# Nanobody mutations against a bacterial DUF493 domain-containing protein

Target sequence: MEHRPAIDYPCLWLYKVIGCGEEELLAAISEILGETPYTLSHSNTSRSGKYLSLNLEVMVSSEEARNSFFATLREHSAVKMVL

Starting nanobody (both chains are numbered sequentially): EVQLVESGGGVVQPGGSLRLSCAASGFTDSIKAMYWYRQAAGIERELIASISRSGSTKYVDSVKGRFTISRDNSENTMYLQMNSLRAEDTGLYYCTALVAYDSGSSTTYRGYWGQGTLVTVSS

This is the structural model for those sequences.
Amino acid sequence: MEHRPAIDYPCLWLYKVIGCGEEELLAAISEILGETPYTLSHSNTSRSGKYLSLNLEVMVSSEEARNSFFATLREHSAVKMVL
Amino acid sequence: EVQLVESGGGVVQPGGSLRLSCAASGFTDSIKAMYWYRQAAGIERELIASISRSGSTKYVDSVKGRFTISRDNSENTMYLQMNSLRAEDTGLYYCTALVAYDSGSSTTYRGYWGQGTLVTVSS
Repeated sequence: MEHRPAIDYPCLWLYKVIGCGEEELLAAISEILGETPYTLSHSNTSRSGKYLSLNLEVMVSSEEARNSFFATLREHSAVKMVL
Repeated sequence: EVQLVESGGGVVQPGGSLRLSCAASGFTDSIKAMYWYRQAAGIERELIASISRSGSTKYVDSVKGRFTISRDNSENTMYLQMNSLRAEDTGLYYCTALVAYDSGSSTTYRGYWGQGTLVTVSS
């Protein structure tokens, strides 16, 4: 208990979402987030230029919501990796 | 802020056609892309078609050759022409928009959703 920092919810959470095509990533994030407001910005591209990384910021209401977004993003076919 | 209103849904026989419209209002100059989703009863929403500001289009395989997405930038309206309709096309159809906000040194995005228009394909 005292060895884990507590997270106060709601809070702004950052996901790094990595995939192969910008339009496909934008569509996937829009689908997953639905009506939830979010902010995307570009992050570093991969060394080969094959992968695109987007920073996704979203207000999460709880640990459950935070983990649900992570899992759903990771499972989407357009998404290669979520950090 | 962007508001989206879908229209054009209805009841049609298999093999028939419908044209859906999505009228966008508000700060529409920043719309980067628009999408059509559908949701059948008991199934998760499915992305079926997309169109970018430049006019690039994509479709899910199940609608390729039957559905055509288009966009009239002068009226801020997106369309979905649906031909050769099948029973499995029945569902609630949503339009969505991805809006880009440019702050000079970076761009941020926000998604907006309409409330949906019902399409029923039955004999």

All structures and binding outcomes here come from a structure prediction model, and none is an experimental measurement.

1. What does S56T+G111Q do to the starting design? The binder's Ser56, in CDR2, has no steady target contact, and Gly111, in CDR3, only grazes target Gly34 and Tyr38. Prediction: the effect is positive, and this candidate becomes the template for further mutations. The binder shifts, with Gln111 hydrogen-bonding to target Tyr38 and Thr56 brushing target Glu23. In its framework, Arg45 gains a salt bridge to target Glu35, and Tyr37 a hydrogen bond to the backbone of target Ser30. Glutamine's reach may help, but neither mutation can be credited alone.

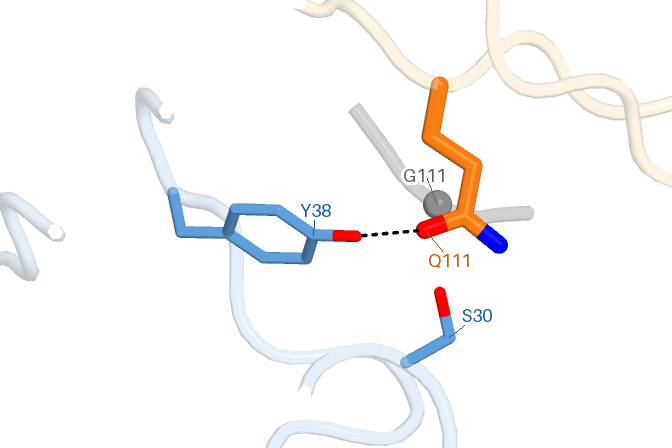
G111Q near target Ser30 and Tyr38, with the old side chain in gray, the new one in orange and target residues in blue. Here and below, any dashes link polar atoms that lie close in one sampled model; only those that persist from model to model count as bonds in the text.

2. How does D29F fare? The binder's Asp29 lies in CDR1 and makes no lasting contact with the target. Prediction: binding is about the same, so the template stays. Phe29 makes no steady contact either, which probably explains why trading a charge for an aromatic ring matters so little.

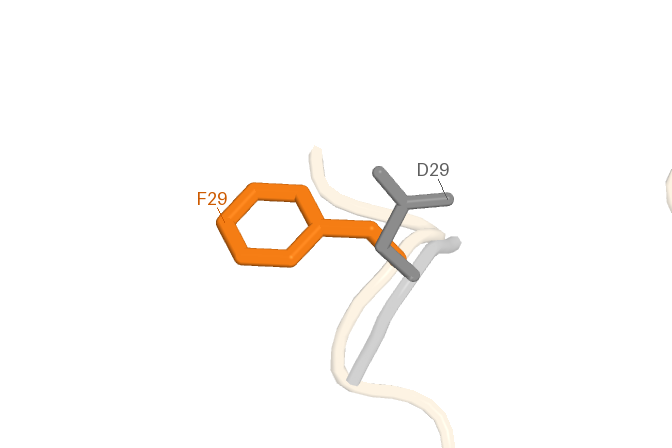
D29F, with no target residue close enough to be drawn.

3. What follows from G104L? Gly104, in the binder's CDR3, hydrogen-bonds through its backbone to target Asn44. Prediction: the candidate comes out behind and is dropped. Leu104 keeps the backbone bond, while binder Asp102 loses its hydrogen bond to the same asparagine. That loss need not be the cause, as a bulky, nonpolar side chain may simply suit this polar loop poorly.

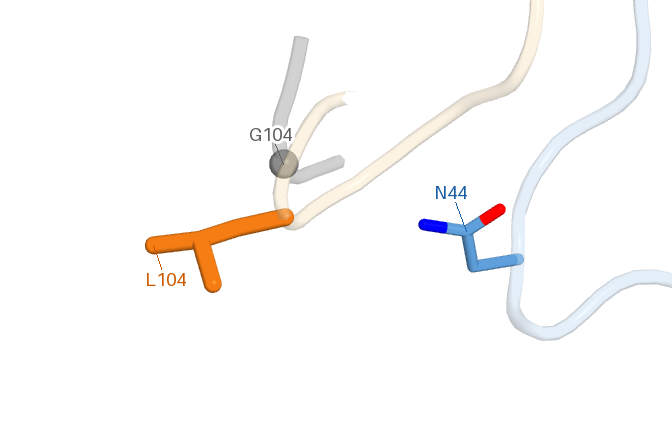
G104L beside target Asn44.

4. What is the effect of S52Y? Ser52, in the binder's CDR2, touches and hydrogen-bonds to Glu23 on a target helix. Prediction: affinity is higher, and Tyr52 joins the template. The ring gives up that hydrogen bond but lies against both Glu23 and Ala27 of the target, and this broader cover probably helps. Binder Ser54 and Arg45 gain backbone hydrogen bonds to target Glu23 and Glu35, respectively, although the bonds to target Ser30 and Tyr38 gained by the first candidate lapse.

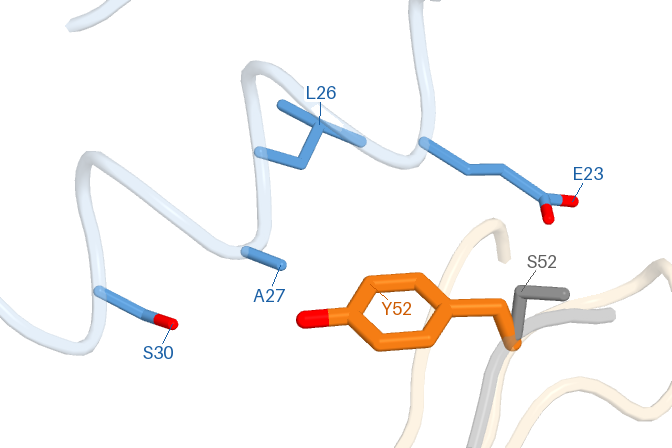
S52Y with target Glu23, Leu26, Ala27 and Ser30.

5. What happens with T107V? Thr107, in the binder's CDR3, rests against target His42, pairs with it backbone to backbone, and hydrogen-bonds to target Asn44. Prediction: the mutation is harmless but brings no gain, so the template keeps threonine. Val107 preserves the pairing and packing, while the bonds from binder positions 106 and 107 to target Asn44 disappear. Valine has threonine's branched shape without its hydroxyl, suggesting that the hydroxyl is dispensable.

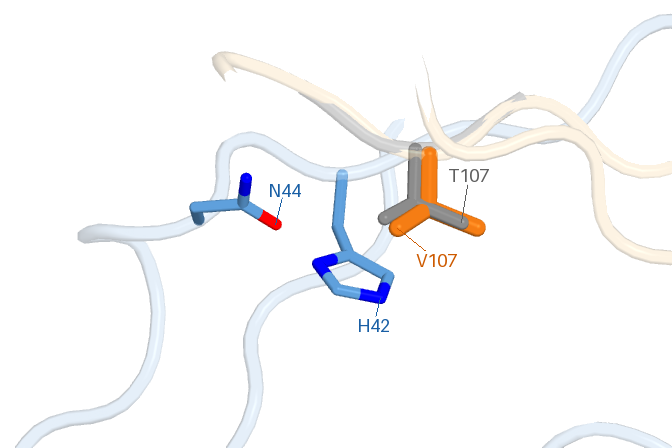
T107V with target His42 and Asn44.

6. How does T107N compare with the template? It replaces the same binder threonine, which contacts target His42 and Asn44. Prediction: binding is far weaker, and Thr107 stays. Asn107 retains the backbone pairing but no longer rests against target His42, and binder Asp102, Gly104 and Ser106 all lose hydrogen bonds to target Asn44. Threonine and valine both branch next to the backbone, a shape that favors extended strands. Asparagine does not, and so may hold this loop less well.

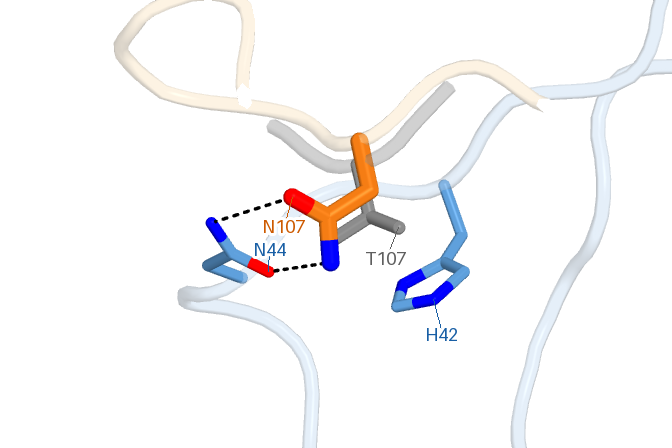
T107N with target His42 and Asn44.

7. What comes of T56Y? The binder's Thr56, in CDR2, makes only glancing contact with target Glu23. Prediction: affinity is essentially unchanged, and the mutation is not kept. Tyr56 lies against target Glu23 and Glu24, and binder Tyr52 gains a hydrogen bond to the backbone of target Ala27. The added contact brings no clear benefit, perhaps because flexible, charged glutamates alone offer a ring little to settle on.

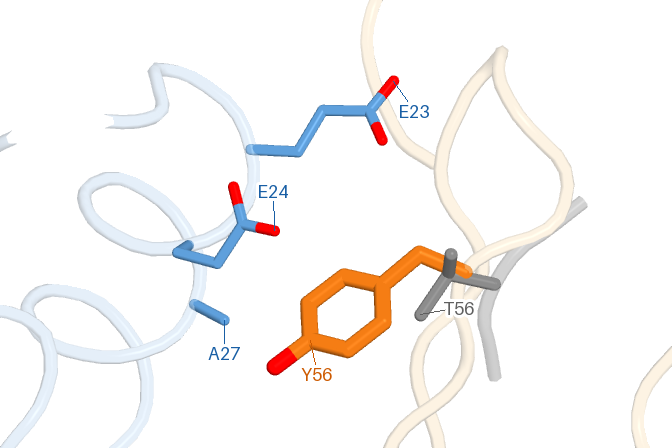
T56Y near target Glu23, Glu24 and Ala27.

8. What does K32Y+Y52S do? The binder's Lys32, in CDR1, forms a salt bridge with target Glu22, and its Tyr52 covers target Glu23 and Ala27. Prediction: the effect is negative, leaving the template as it is. Tyr32 hydrogen-bonds to target Glu22 and touches it along with Glu23 and Leu26. Ser52 regains its bond to target Glu23 but does not reach Ala27. Losing the charge pair, the ring at position 52, or both could be responsible.

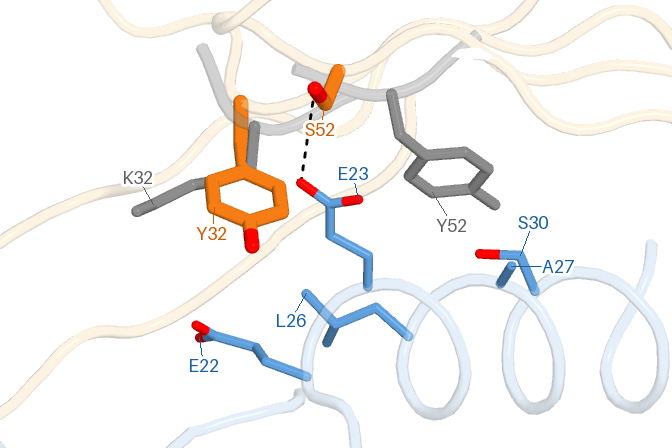
K32Y+Y52S with target Glu22, Glu23, Leu26, Ala27 and Ser30.

9. How does G104N turn out? The binder's Gly104 meets target Asn44 through a backbone hydrogen bond. Prediction: the candidate comes out level, and glycine stays. Asn104 keeps that bond, while binder Asp102 again loses its own bond to target Asn44. Since this loss also occurs with leucine, it cannot by itself explain leucine's setback. A polar side chain seems easier to accommodate here than a greasy one.

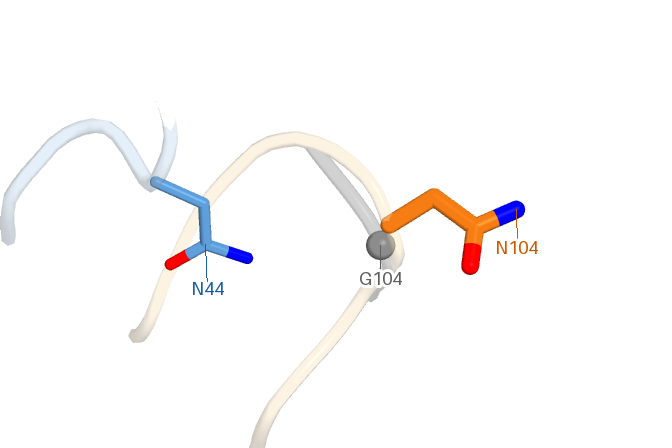
G104N beside target Asn44.

10. What is the result of A33L? Ala33, in the binder's CDR1, has no steady contact with the target. Prediction: binding is stronger, and Leu33 is carried forward. Leucine reaches target Leu26 and Ala27, and binder Lys32 also settles against that target leucine. Nearby, binder Leu47 moves from target Ser30 to Glu31, and binder Trp113 meets target Glu35. The likely benefit is that a longer hydrophobic side chain covers a nonpolar patch of the helix beyond alanine's reach.

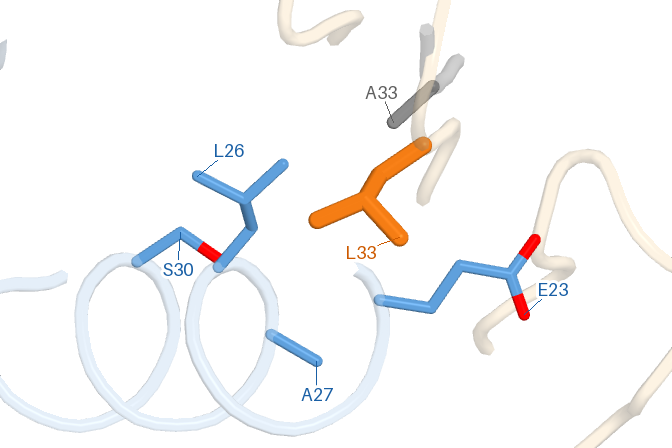
A33L with target Glu23, Leu26, Ala27 and Ser30.

11. What does Y52S do by itself? In the current template, binder Tyr52 still lies across target Glu23 and Ala27. Prediction: the mutation is harmful, so tyrosine remains. Ser52 touches and hydrogen-bonds to target Glu23, but contact with Ala27 is gone. With no other contacts changing, this suggests that the ring's coverage is worth more than serine's hydrogen bond.

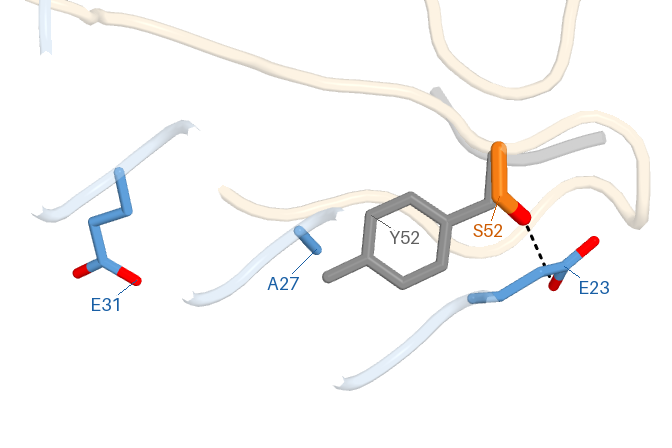
Y52S with target Glu23, Ala27 and Glu31.

12. Where does D102Y leave the design? Asp102, in the binder's CDR3, hydrogen-bonds to target Asn44. Prediction: this candidate comes out ahead and becomes the template. Tyr102 has no steady target contact, so its own contacts do not explain the gain. Elsewhere, binder Tyr35 and Tyr52 gain hydrogen bonds to target Glu31. The effect may be indirect, through a change in loop shape or the removal of a negative charge near an acidic target surface.

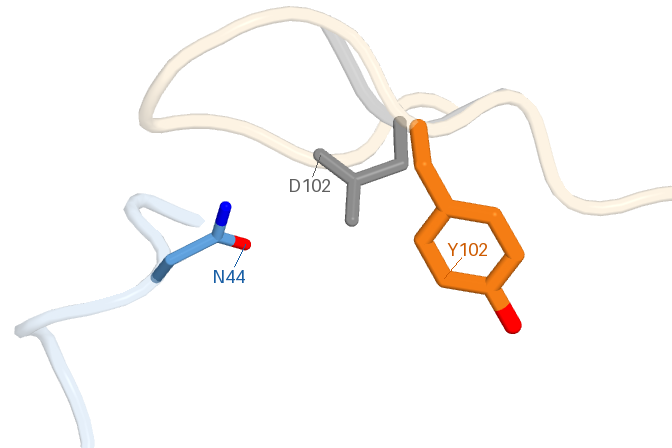
D102Y with target Asn44.

13. What happens with Y35Q? The binder's Tyr35, in CDR1, presses against target Ser30 and Glu31 and hydrogen-bonds to both. Prediction: affinity is much lower, and the candidate is set aside. Gln35 only skims target Ser30. Hydrogen bonds also vanish from binder Tyr52, Gly104 and Gln111 to target Glu31, Asn44 and Tyr38, respectively. Glutamine can form hydrogen bonds but lacks a broad, rigid ring, which probably helps seat the wider interface.

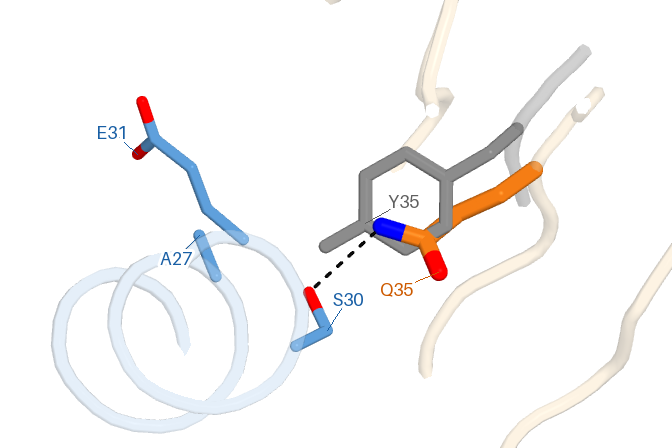
Y35Q with target Ala27, Ser30 and Glu31.

14. How does Y52V fare? Binder Tyr52 now hydrogen-bonds to target Glu31 as well as covering Glu23 and Ala27. Prediction: binding is weaker, and the template is retained. Val52 touches only target Glu23, and binder Tyr35 loses its hold on target Glu31. Like serine, valine appears too short to span this stretch of helix, and being hydrophobic does not seem to compensate.

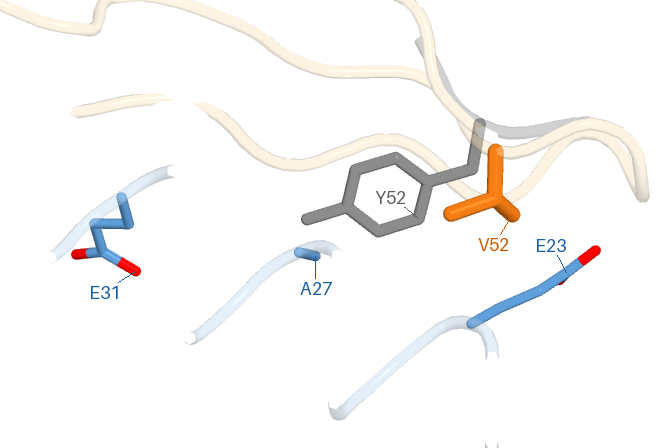
Y52V with target Glu23, Ala27 and Glu31.

15. What is the effect of L33W+Y109F? Binder Leu33 sits against target Leu26 and Ala27. Tyr109, in CDR3, hydrogen-bonds to target Glu22 and His42, touches Leu26, Leu40 and His42, and pairs with the Leu40 backbone. Prediction: the effect is strongly negative, and neither mutation is kept. Trp33 retains leucine's contacts and adds target Glu23, including a bond to its backbone. Phe109 keeps the backbone pairing but loses the side-chain hydrogen bonds and the contact with target His42. Binder Tyr35 and Tyr52 part from target Glu31 and Ala27, respectively. Crowding by tryptophan, the missing hydroxyl, or both may be responsible.

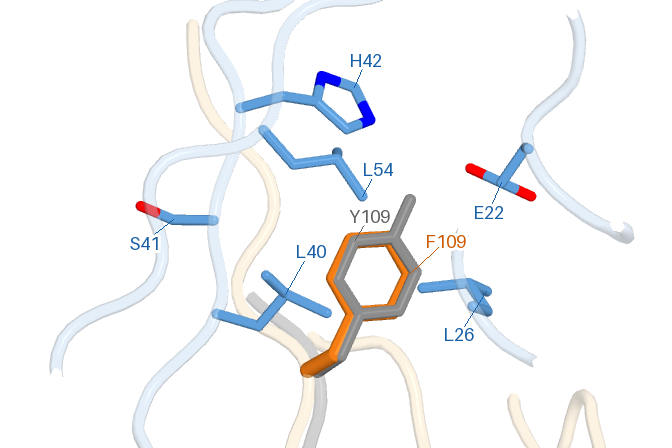
Y109F with target Glu22, Leu26, Leu40, Ser41, His42 and Leu54.

16. What follows from S54H+S106A? Binder Ser54, in CDR2, hydrogen-bonds to target Glu23 through backbone and side chain, while Ser106, in CDR3, lightly brushes target His42, Ser43 and Asn44. Prediction: the candidate comes out far behind and is dropped. His54 has no steady target contact, whereas Ala106 brushes the same residues as before. Binder Arg53 gains a salt bridge to target Glu23, but binder Tyr35 and Tyr52 lose their bonds to target Glu31. The contacts point toward position 54 as the cause, though the mutations are not tested separately.

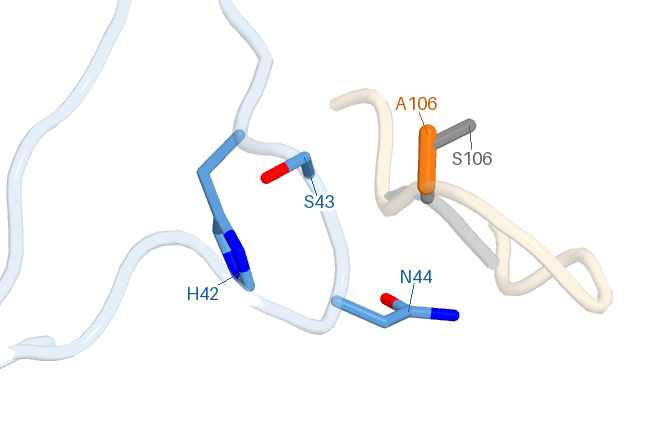
S106A with target His42, Ser43 and Asn44.

The best design overall is candidate 12, which carries A33L+S52Y+S56T+D102Y+G111Q. Its predicted binding is far stronger than that of the starting nanobody, and its interface is modelled with confidence.

Final sequence: EVQLVESGGGVVQPGGSLRLSCAASGFTDSIKLMYWYRQAAGIERELIASIYRSGTTKYVDSVKGRFTISRDNSENTMYLQMNSLRAEDTGLYYCTALVAYYSGSSTTYRQYWGQGTLVTVSS

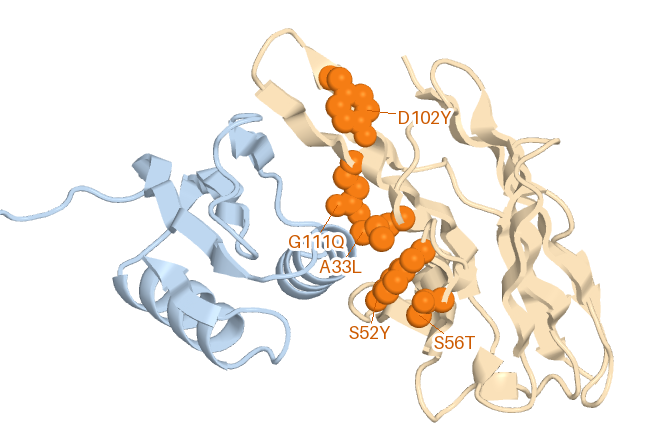
The final complex, with the target in pale blue, the binder in pale orange and side chains that differ from the start as orange spheres.

Along the target helix, the predictions favor a binder with leucine at 33 to cover target Leu26 and Ala27, and tyrosines at 35 and 52 to combine broad packing with hydrogen bonds to target Glu31. The favored design also pairs binder Lys32 with target Glu22 and binder Ser54 with target Glu23, though their individual importance is less certain. Farther along, framework Arg45 and Trp113 meet target Glu35, and binder Gln111 bonds to target Tyr38.

Along the target strand at Leu40 and His42, the predictions favor backbone pairing by CDR3, with a branched threonine or valine at binder position 107 and probably tyrosine at 109. They also prefer tyrosine to aspartate at binder position 102, despite its lack of steady contact. In the binder, they argue against short side chains at 52, glutamine at 35, asparagine at 107, leucine at 104, and the combinations L33W+Y109F and S54H+S106A.